# Replacements in a minibinder against Meloidogyne Abitram

The target was the protein Abitram from Meloidogyne.

Target sequence: MNPPIYPSYIERTFNSFTLVNNPGIRYLKHPTGVIILTLSSDHELIKNKETLKIVSINWNIPGKKKNGEKDRSKLEVNGKGKKGGLQLMPDTRICIIKDDNGCEYTIRAGLKAILLEVNSERLNNNPNLIVDAVDNHGFVAILIVPNSS

Starting binder: MSIEEEMLRLFLRYKRDGLDYLHFRARLTAFAFRVERSGGRGVSERQRRMRAQLLRRALEEAERRRRRR

Modelled complex:
């Protein structure tokens, strides 16, 4: 009930939204057209961050849809599948998070987009940033939706 | 203006103007995406990769200085 009456830098800079088909995920649309994907406050890992630790984040998702991609974390480095990035469908998995109880949480794109990069290097070194720094270094990925304005 | 100069300007704005990290990341990523799509015909693959490495190094340096104080 008592959020700040003035906007945060996130609110000043981005158009923030969520999608019903992808609960627990927040999208931050920047004026340049890119979208930063983060966990939202409704995500189970955020709600339980006092009692759960994240032990790993796996970016190498086997291709269930036969257009399976190798390691997502290699996307921006080599650019081999780099016709401007990896094409995402709403159900495309970006990563799988594992907590210290062995539970797994799949992060999906939630919309059709092009994956420009993932925050794998930073999050592999410090996975808990994904819940501890959602407005900063703990973002998940950066996307762009073609023809979005 | 060269790609190196644009990257340096973004880095200096990050330091000087106090840009929020995600705002800086968004601009950097959008800039790199435009360079990848539009610059391929007159710019060699090697030059494009070299420019992308400079961008990455500038970001890493900014982060190192922020954490180190």
């Amino acid at each position: 009930m008592n959020p700040p009456i003035y906007p945060s830098y996130i609110e000043r800079t981005f158009n923030s939204f969520t999608l019903v088909n992808n609960p627990g995920i927040r999208y931050l649309k920047h004026p340049t057209g890119v979208i930063i994907l983060t966990l939202s406050s409704d995500h189970e890992l955020i709600k339980n961050k006092e009692t759960l630790k994240i032990v790993s984040i796996n970016w190498n998702i086997p291709g269930k849809k036969k257009n399976g991609e190798k390691d997502r974390s290699k996307l921006e480095v080599n650019g081999k599948g780099k016709k401007g990035g990896l094409q995402l469908m709403p159900d495309t998995r970006i990563c799988i998070i594992k907590d210290d109880n062995g539970c797994e949480y799949t992060i999906r794109a939630g919309l059709k987009a092009i994956l420009l990069e993932v925050n794998s290097e930073r999050l592999n070194n410090n996975p808990n940033l994904i819940v501890d720094a959602v407005d900063n270094h703990g973002f998940v990925a950066i996307l762009i939706v073609p023809n979005s304005s | 203006m060269s790609i190196e100069e644009e990257m340096l300007r973004l880095f200096l704005r990050y330091k000087r103007d106090g840009l929020d990290y995600l705002h800086f990341r968004a601009r950097l990523t959008a800039f790199a995406f435009r360079v990848e799509r539009s610059g391929g015909r007159g710019v060699s693959e090697r030059q494009r990769r070299m420019r992308a490495q400079l961008l990455r190094r500038a970001l890493e340096e900014a982060e190192r200085r922020r954490r180190r104080r």

All structures and binding outcomes here were computed, and none was measured.

## Y to A at position 21 and L to Y at position 22

Carrying Y to A at position 21 and L to Y at position 22, the binder was predicted to interact with the target more weakly than the starting design did. Neither could be placed reliably on the target, so no contacts explained these helix 2 replacements. The starting design remained the current lead.

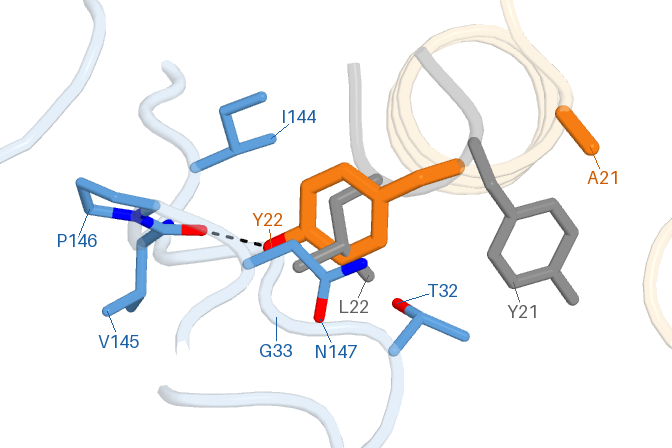
Y to A at position 21 and L to Y at position 22 near target T32, I144 and P146, with the old binder laid onto the new pose (old side chains gray, new ones orange, target residues blue). Dashes in these pictures mark polar contacts in a single prediction; the description keeps to bonds found in a majority of the models.

## D to P at position 20

Upon replacement of D with P at position 20, the complex was predicted to form far more readily. The binder now had a well-defined pose, with P20, in the loop before helix 2, resting against target Y9. Proline may have stiffened the loop while offering a nonpolar surface to the aromatic ring. This mutant became the current lead.

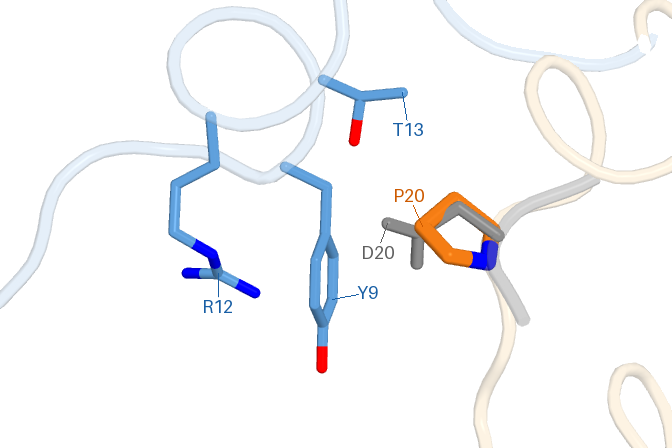
D to P at position 20, with target Y9, R12 and T13.

## Y to F at position 21

Following Y to F at position 21, predicted binding was weaker. Both rings lay against target N136, H137 and F139, although binder A62 lost contact with target H137. The local contacts did not explain the cost of removing the hydroxyl, and Y21 was retained.

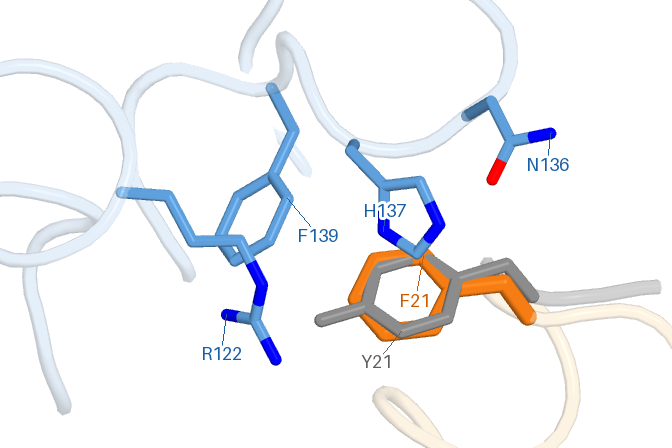
Y to F at position 21, with target N136, H137 and F139.

## L to I at position 22, H to N at position 23 and L to E at position 55

Relative to the current lead, L to I at position 22, H to N at position 23 and L to E at position 55 greatly weakened the predicted association. Binder L22 had nestled among target F14, I36, D135, N136 and F139, while H23 touched target T13 and hydrogen-bonded to H30. L55, in helix 3, had made no consistent target contact. The mutant had no reliable pose and was dropped, with no single cause identifiable.

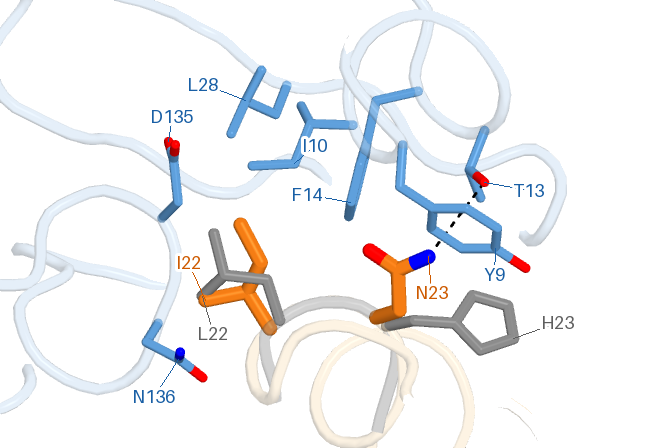
L to I at position 22 and H to N at position 23, with target T13, F14 and N136.

## L to I at position 22

In the mutant with only L to I at position 22, predicted recognition of the target was poorer. I22 kept leucine's partners, reached target I10 and made a backbone hydrogen bond to N136. The pose shifted: binder Y21 gained target R122 and traded packing on N136 for a backbone hydrogen bond, while binder A62 lost target H137. The added contacts brought no net benefit, and the current lead stood.

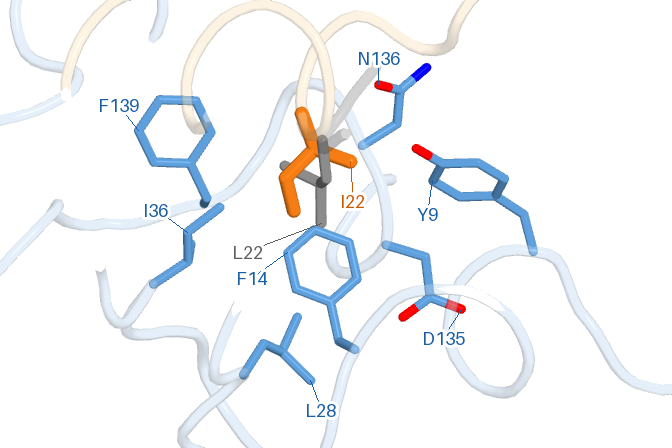
L to I at position 22, with target F14, I36, N136 and F139.

## H to L at position 23, T to F at position 29 and A to R at position 58

Carrying H to L at position 23, T to F at position 29 and A to R at position 58, the binder formed a much weaker predicted interaction, with no dependable pose. Binder H23 had hydrogen-bonded to target H30, and T29 to target E117 while touching L116 and I142. A58 had no lasting target contact. Nonpolar side chains could supply neither bond, a plausible but unisolated cause. The mutant was discarded.

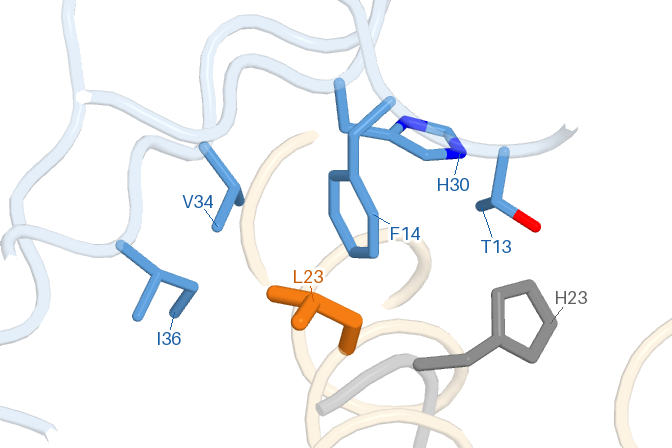
H to L at position 23, with target T13, F14 and H30.

## L to I at position 22 and H to D at position 23

Upon replacement of L with I at position 22 and H with D at position 23, the modelled complex formed more readily. I22 again reached target I10 and N136. D23 gave up target T13 but hydrogen-bonded to both Y9 and H30, and binder A26 and A32 gained target I36 and V77, respectively. Since I22 alone had fared worse, D23 appeared decisive in this pairing, perhaps because its carboxylate could accept bonds from two donors. The mutant became the current lead.

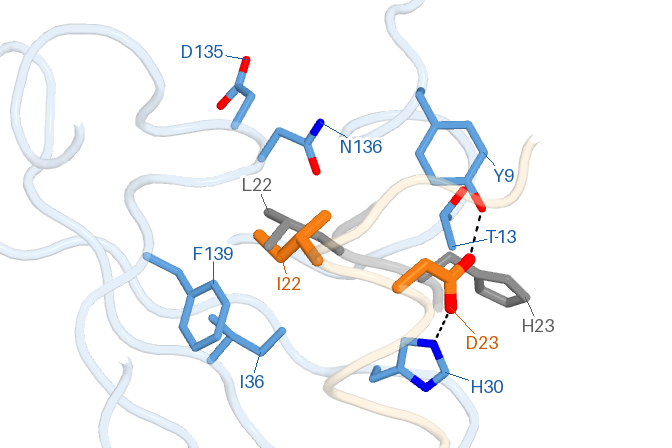
L to I at position 22 and H to D at position 23, with target Y9, H30, I36 and F139.

## Y to F at position 21 and R to S at position 27

Following Y to F at position 21 and R to S at position 27, the binder was predicted to bind more weakly. F21 preserved tyrosine's contacts with target R122, N136, H137 and F139. Binder R27 had leaned on target H30, which the short serine only grazed, and binder A32 lost target V77. Either replacement could have contributed, and neither was kept.

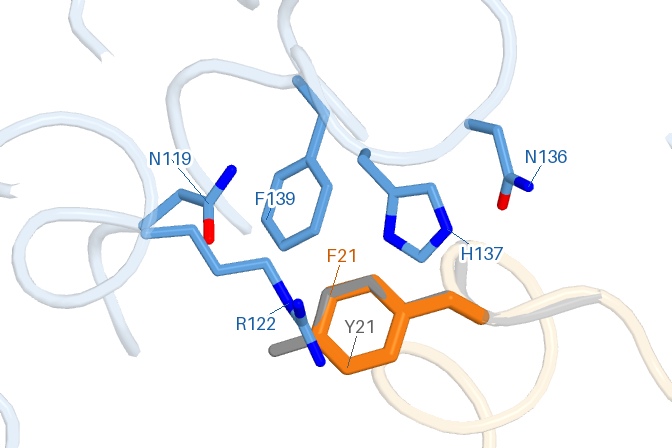
Y to F at position 21, with target R122, N136, H137 and F139.

## Y to F at position 21, R to K at position 51 and L to A at position 59

Relative to the current lead, Y to F at position 21, R to K at position 51 and L to A at position 59 strengthened the predicted association. In helix 3, where R51 and L59 had no persistent target contacts, K51 formed a salt bridge with target E117 and A59 met target R122. F21 lost R122 but kept its other partners, and binder A26 lost target I36. The smaller alanine may have let helix 3 approach more closely, though no replacement could be credited individually. All three entered the current lead.

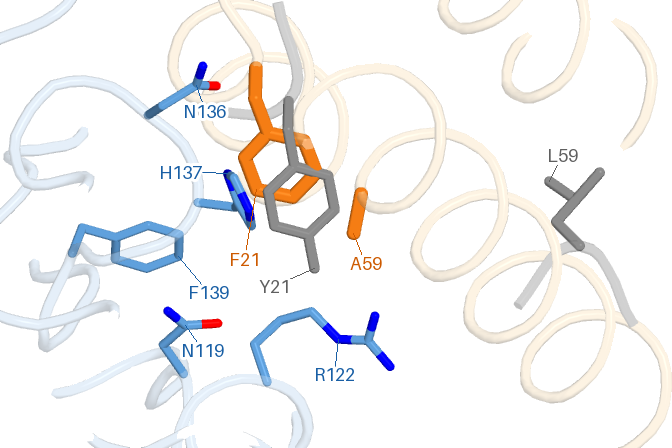
Y to F at position 21 and L to A at position 59, with target R122, H137 and F139.

## E to R at position 36

In the mutant with E to R at position 36, predicted recognition was essentially intact. This helix 2 residue still touched target V77 and N78 and now reached G84, while binder R37 came near the similarly positive target K83. Repulsion may have offset the extra contact. E36 was retained.

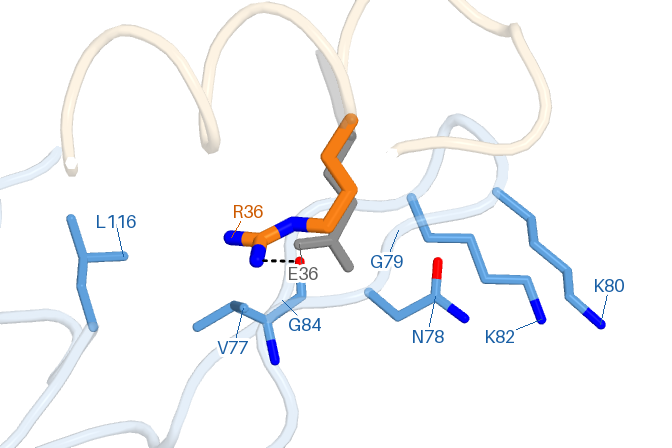
E to R at position 36, with target V77, N78 and G84.

## R to S at position 27

Carrying R to S at position 27, the binder had a weaker predicted interaction than the current lead. Serine hydrogen-bonded to target H30 where arginine had packed against it. Binder A26 regained target I36, and binder E36 lost target N78. A long side chain may have covered H30 better than a small polar one, and R27 stayed.

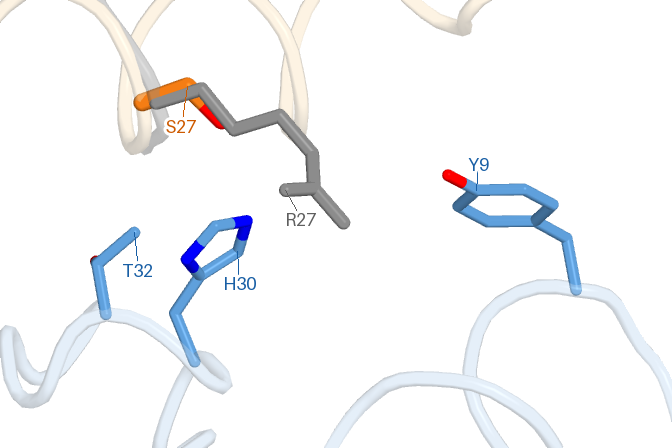
R to S at position 27, with target Y9, H30 and T32.

## R to Y at position 27, E to R at position 36 and R to N at position 56

Upon replacement of R with Y at position 27, E with R at position 36 and R with N at position 56, the complex was expected to form far less readily. Y27 kept target H30 and added T32, while R36 kept V77 but not N78. Neutral N56 lacked arginine's salt bridge to target E121, and binder F21 lost its backbone bond to target N136. With R36 neutral on its own, the missing bridge was a plausible cause, although Y27 could not be excluded. The mutant was dropped.

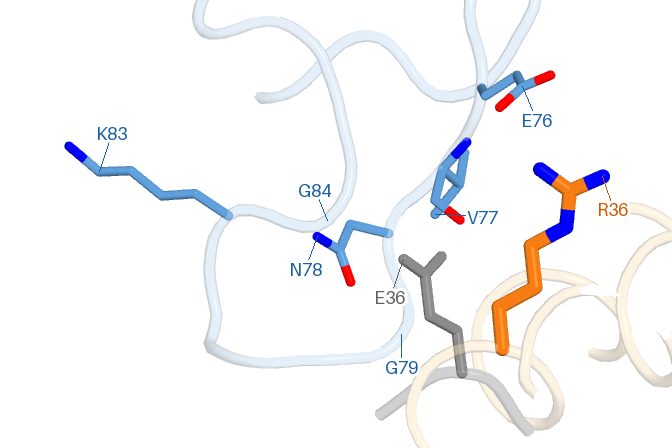
E to R at position 36, with target V77, N78 and G84.

## R to K at position 25

Following R to K at position 25, computed binding was weaker. Lysine preserved the salt bridge to target E117 and contact with F139 but lost I142, and binder T29 stopped packing against E117. Charge alone seemed insufficient, with arginine's broad guanidinium probably filling the site better. R25 stayed.

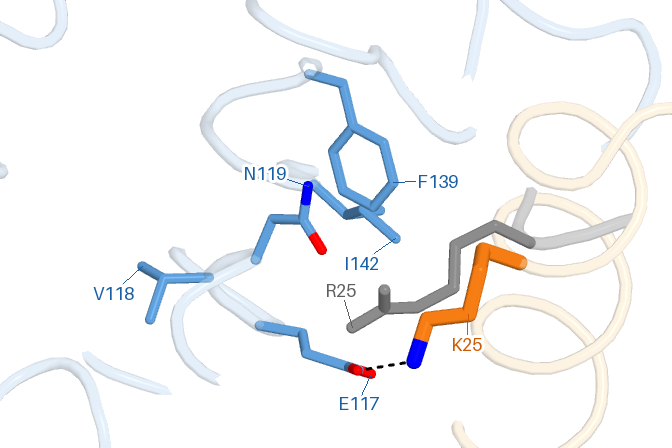
R to K at position 25, with target E117, F139 and I142.

## A to G at position 26

Relative to the current lead, A to G at position 26 sharply weakened the predicted association and left the pose uncertain. Alanine had sat against target H30. Glycine removed that methyl group and may also have loosened helix 2, so A26 was kept.

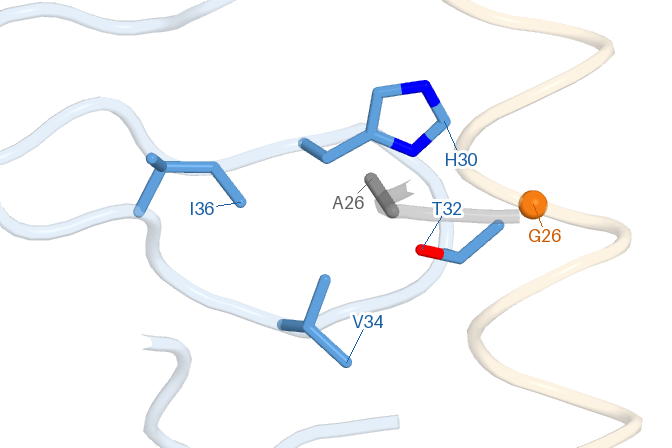
A to G at position 26, laid onto the earlier design's pose, with target H30, V34 and I36.

## A to H at position 26, G to L at position 42 and A to Y at position 62

In the mutant with A to H at position 26, G to L at position 42 and A to Y at position 62, predicted recognition was far poorer, with no trustworthy pose. Binder A26 had contacted target H30, loop residue G42 had no stable partner, and A62 had only brushed target H137. Added bulk may have crowded the interface or distorted the binder, but the effects were inseparable. None was kept.

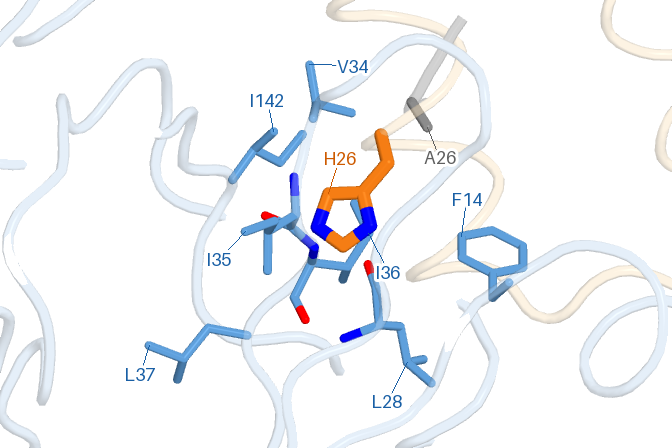
A to H at position 26, laid onto the earlier design's pose, with target L28, V34 and I36.

## R to F at position 25 and E to A at position 60

Carrying R to F at position 25 and E to A at position 60, the binder formed a far weaker predicted interaction and lost its defined pose. Phenylalanine could not replace arginine's salt bridge to target E117. Binder E60 had no regular target contact, making position 25 the likelier, though unproven, cause. The current lead stood.

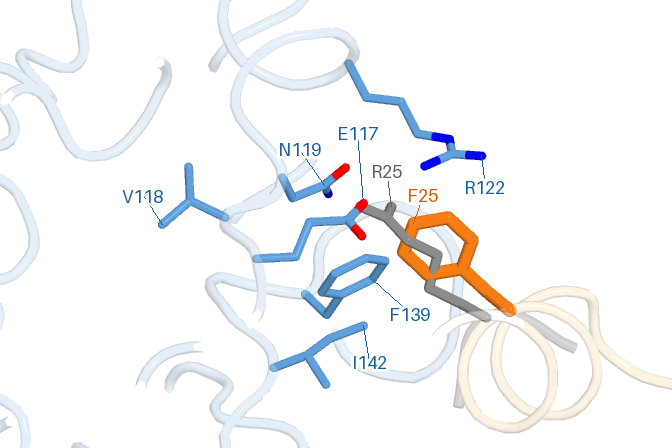
R to F at position 25, with target E117, F139 and I142.

## The final design and what the predictions favored

The best design carried P20, F21, I22, D23, K51 and A59. It had a well-defined modelled interface and far stronger predicted binding than the start.

Final binder: MSIEEEMLRLFLRYKRDGLPFIDFRARLTAFAFRVERSGGRGVSERQRRMKAQLLRRAAEEAERRRRRR

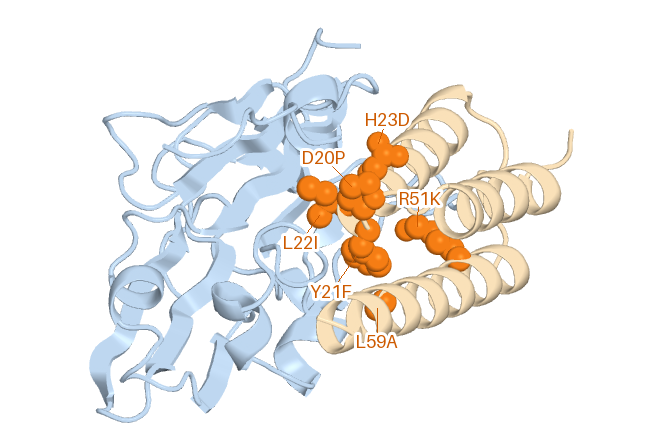
The final complex, with the target pale blue, the binder pale orange and side chains that differ from the start as orange spheres.

The predictions favored an interface built on helix 2, preceded by proline at position 20 against target Y9 and I10. Nonpolar side chains covered the target's hydrophobic patches: binder F21 at H137 and F139, I22 at I10, F14 and F139, and F33 at V77, L116 and I144. F21 and I22 were favored only in combination with other replacements.

Polar sites were best served by aspartate at position 23 for target Y9 and H30, and arginine at position 25 for target E117. Binder T29 and K51 also engaged E117, and R56 paired with target E121, though none was tested alone. Beside target H30, the predictions preferred alanine at position 26 and arginine at position 27, while position 36 tolerated either charge.

The replacements to avoid were lysine at position 25, glycine at 26 and serine at 27. Combinations that removed the polar contacts at positions 23, 25, 29 or 56, or added bulk at position 26, were also strongly disfavored.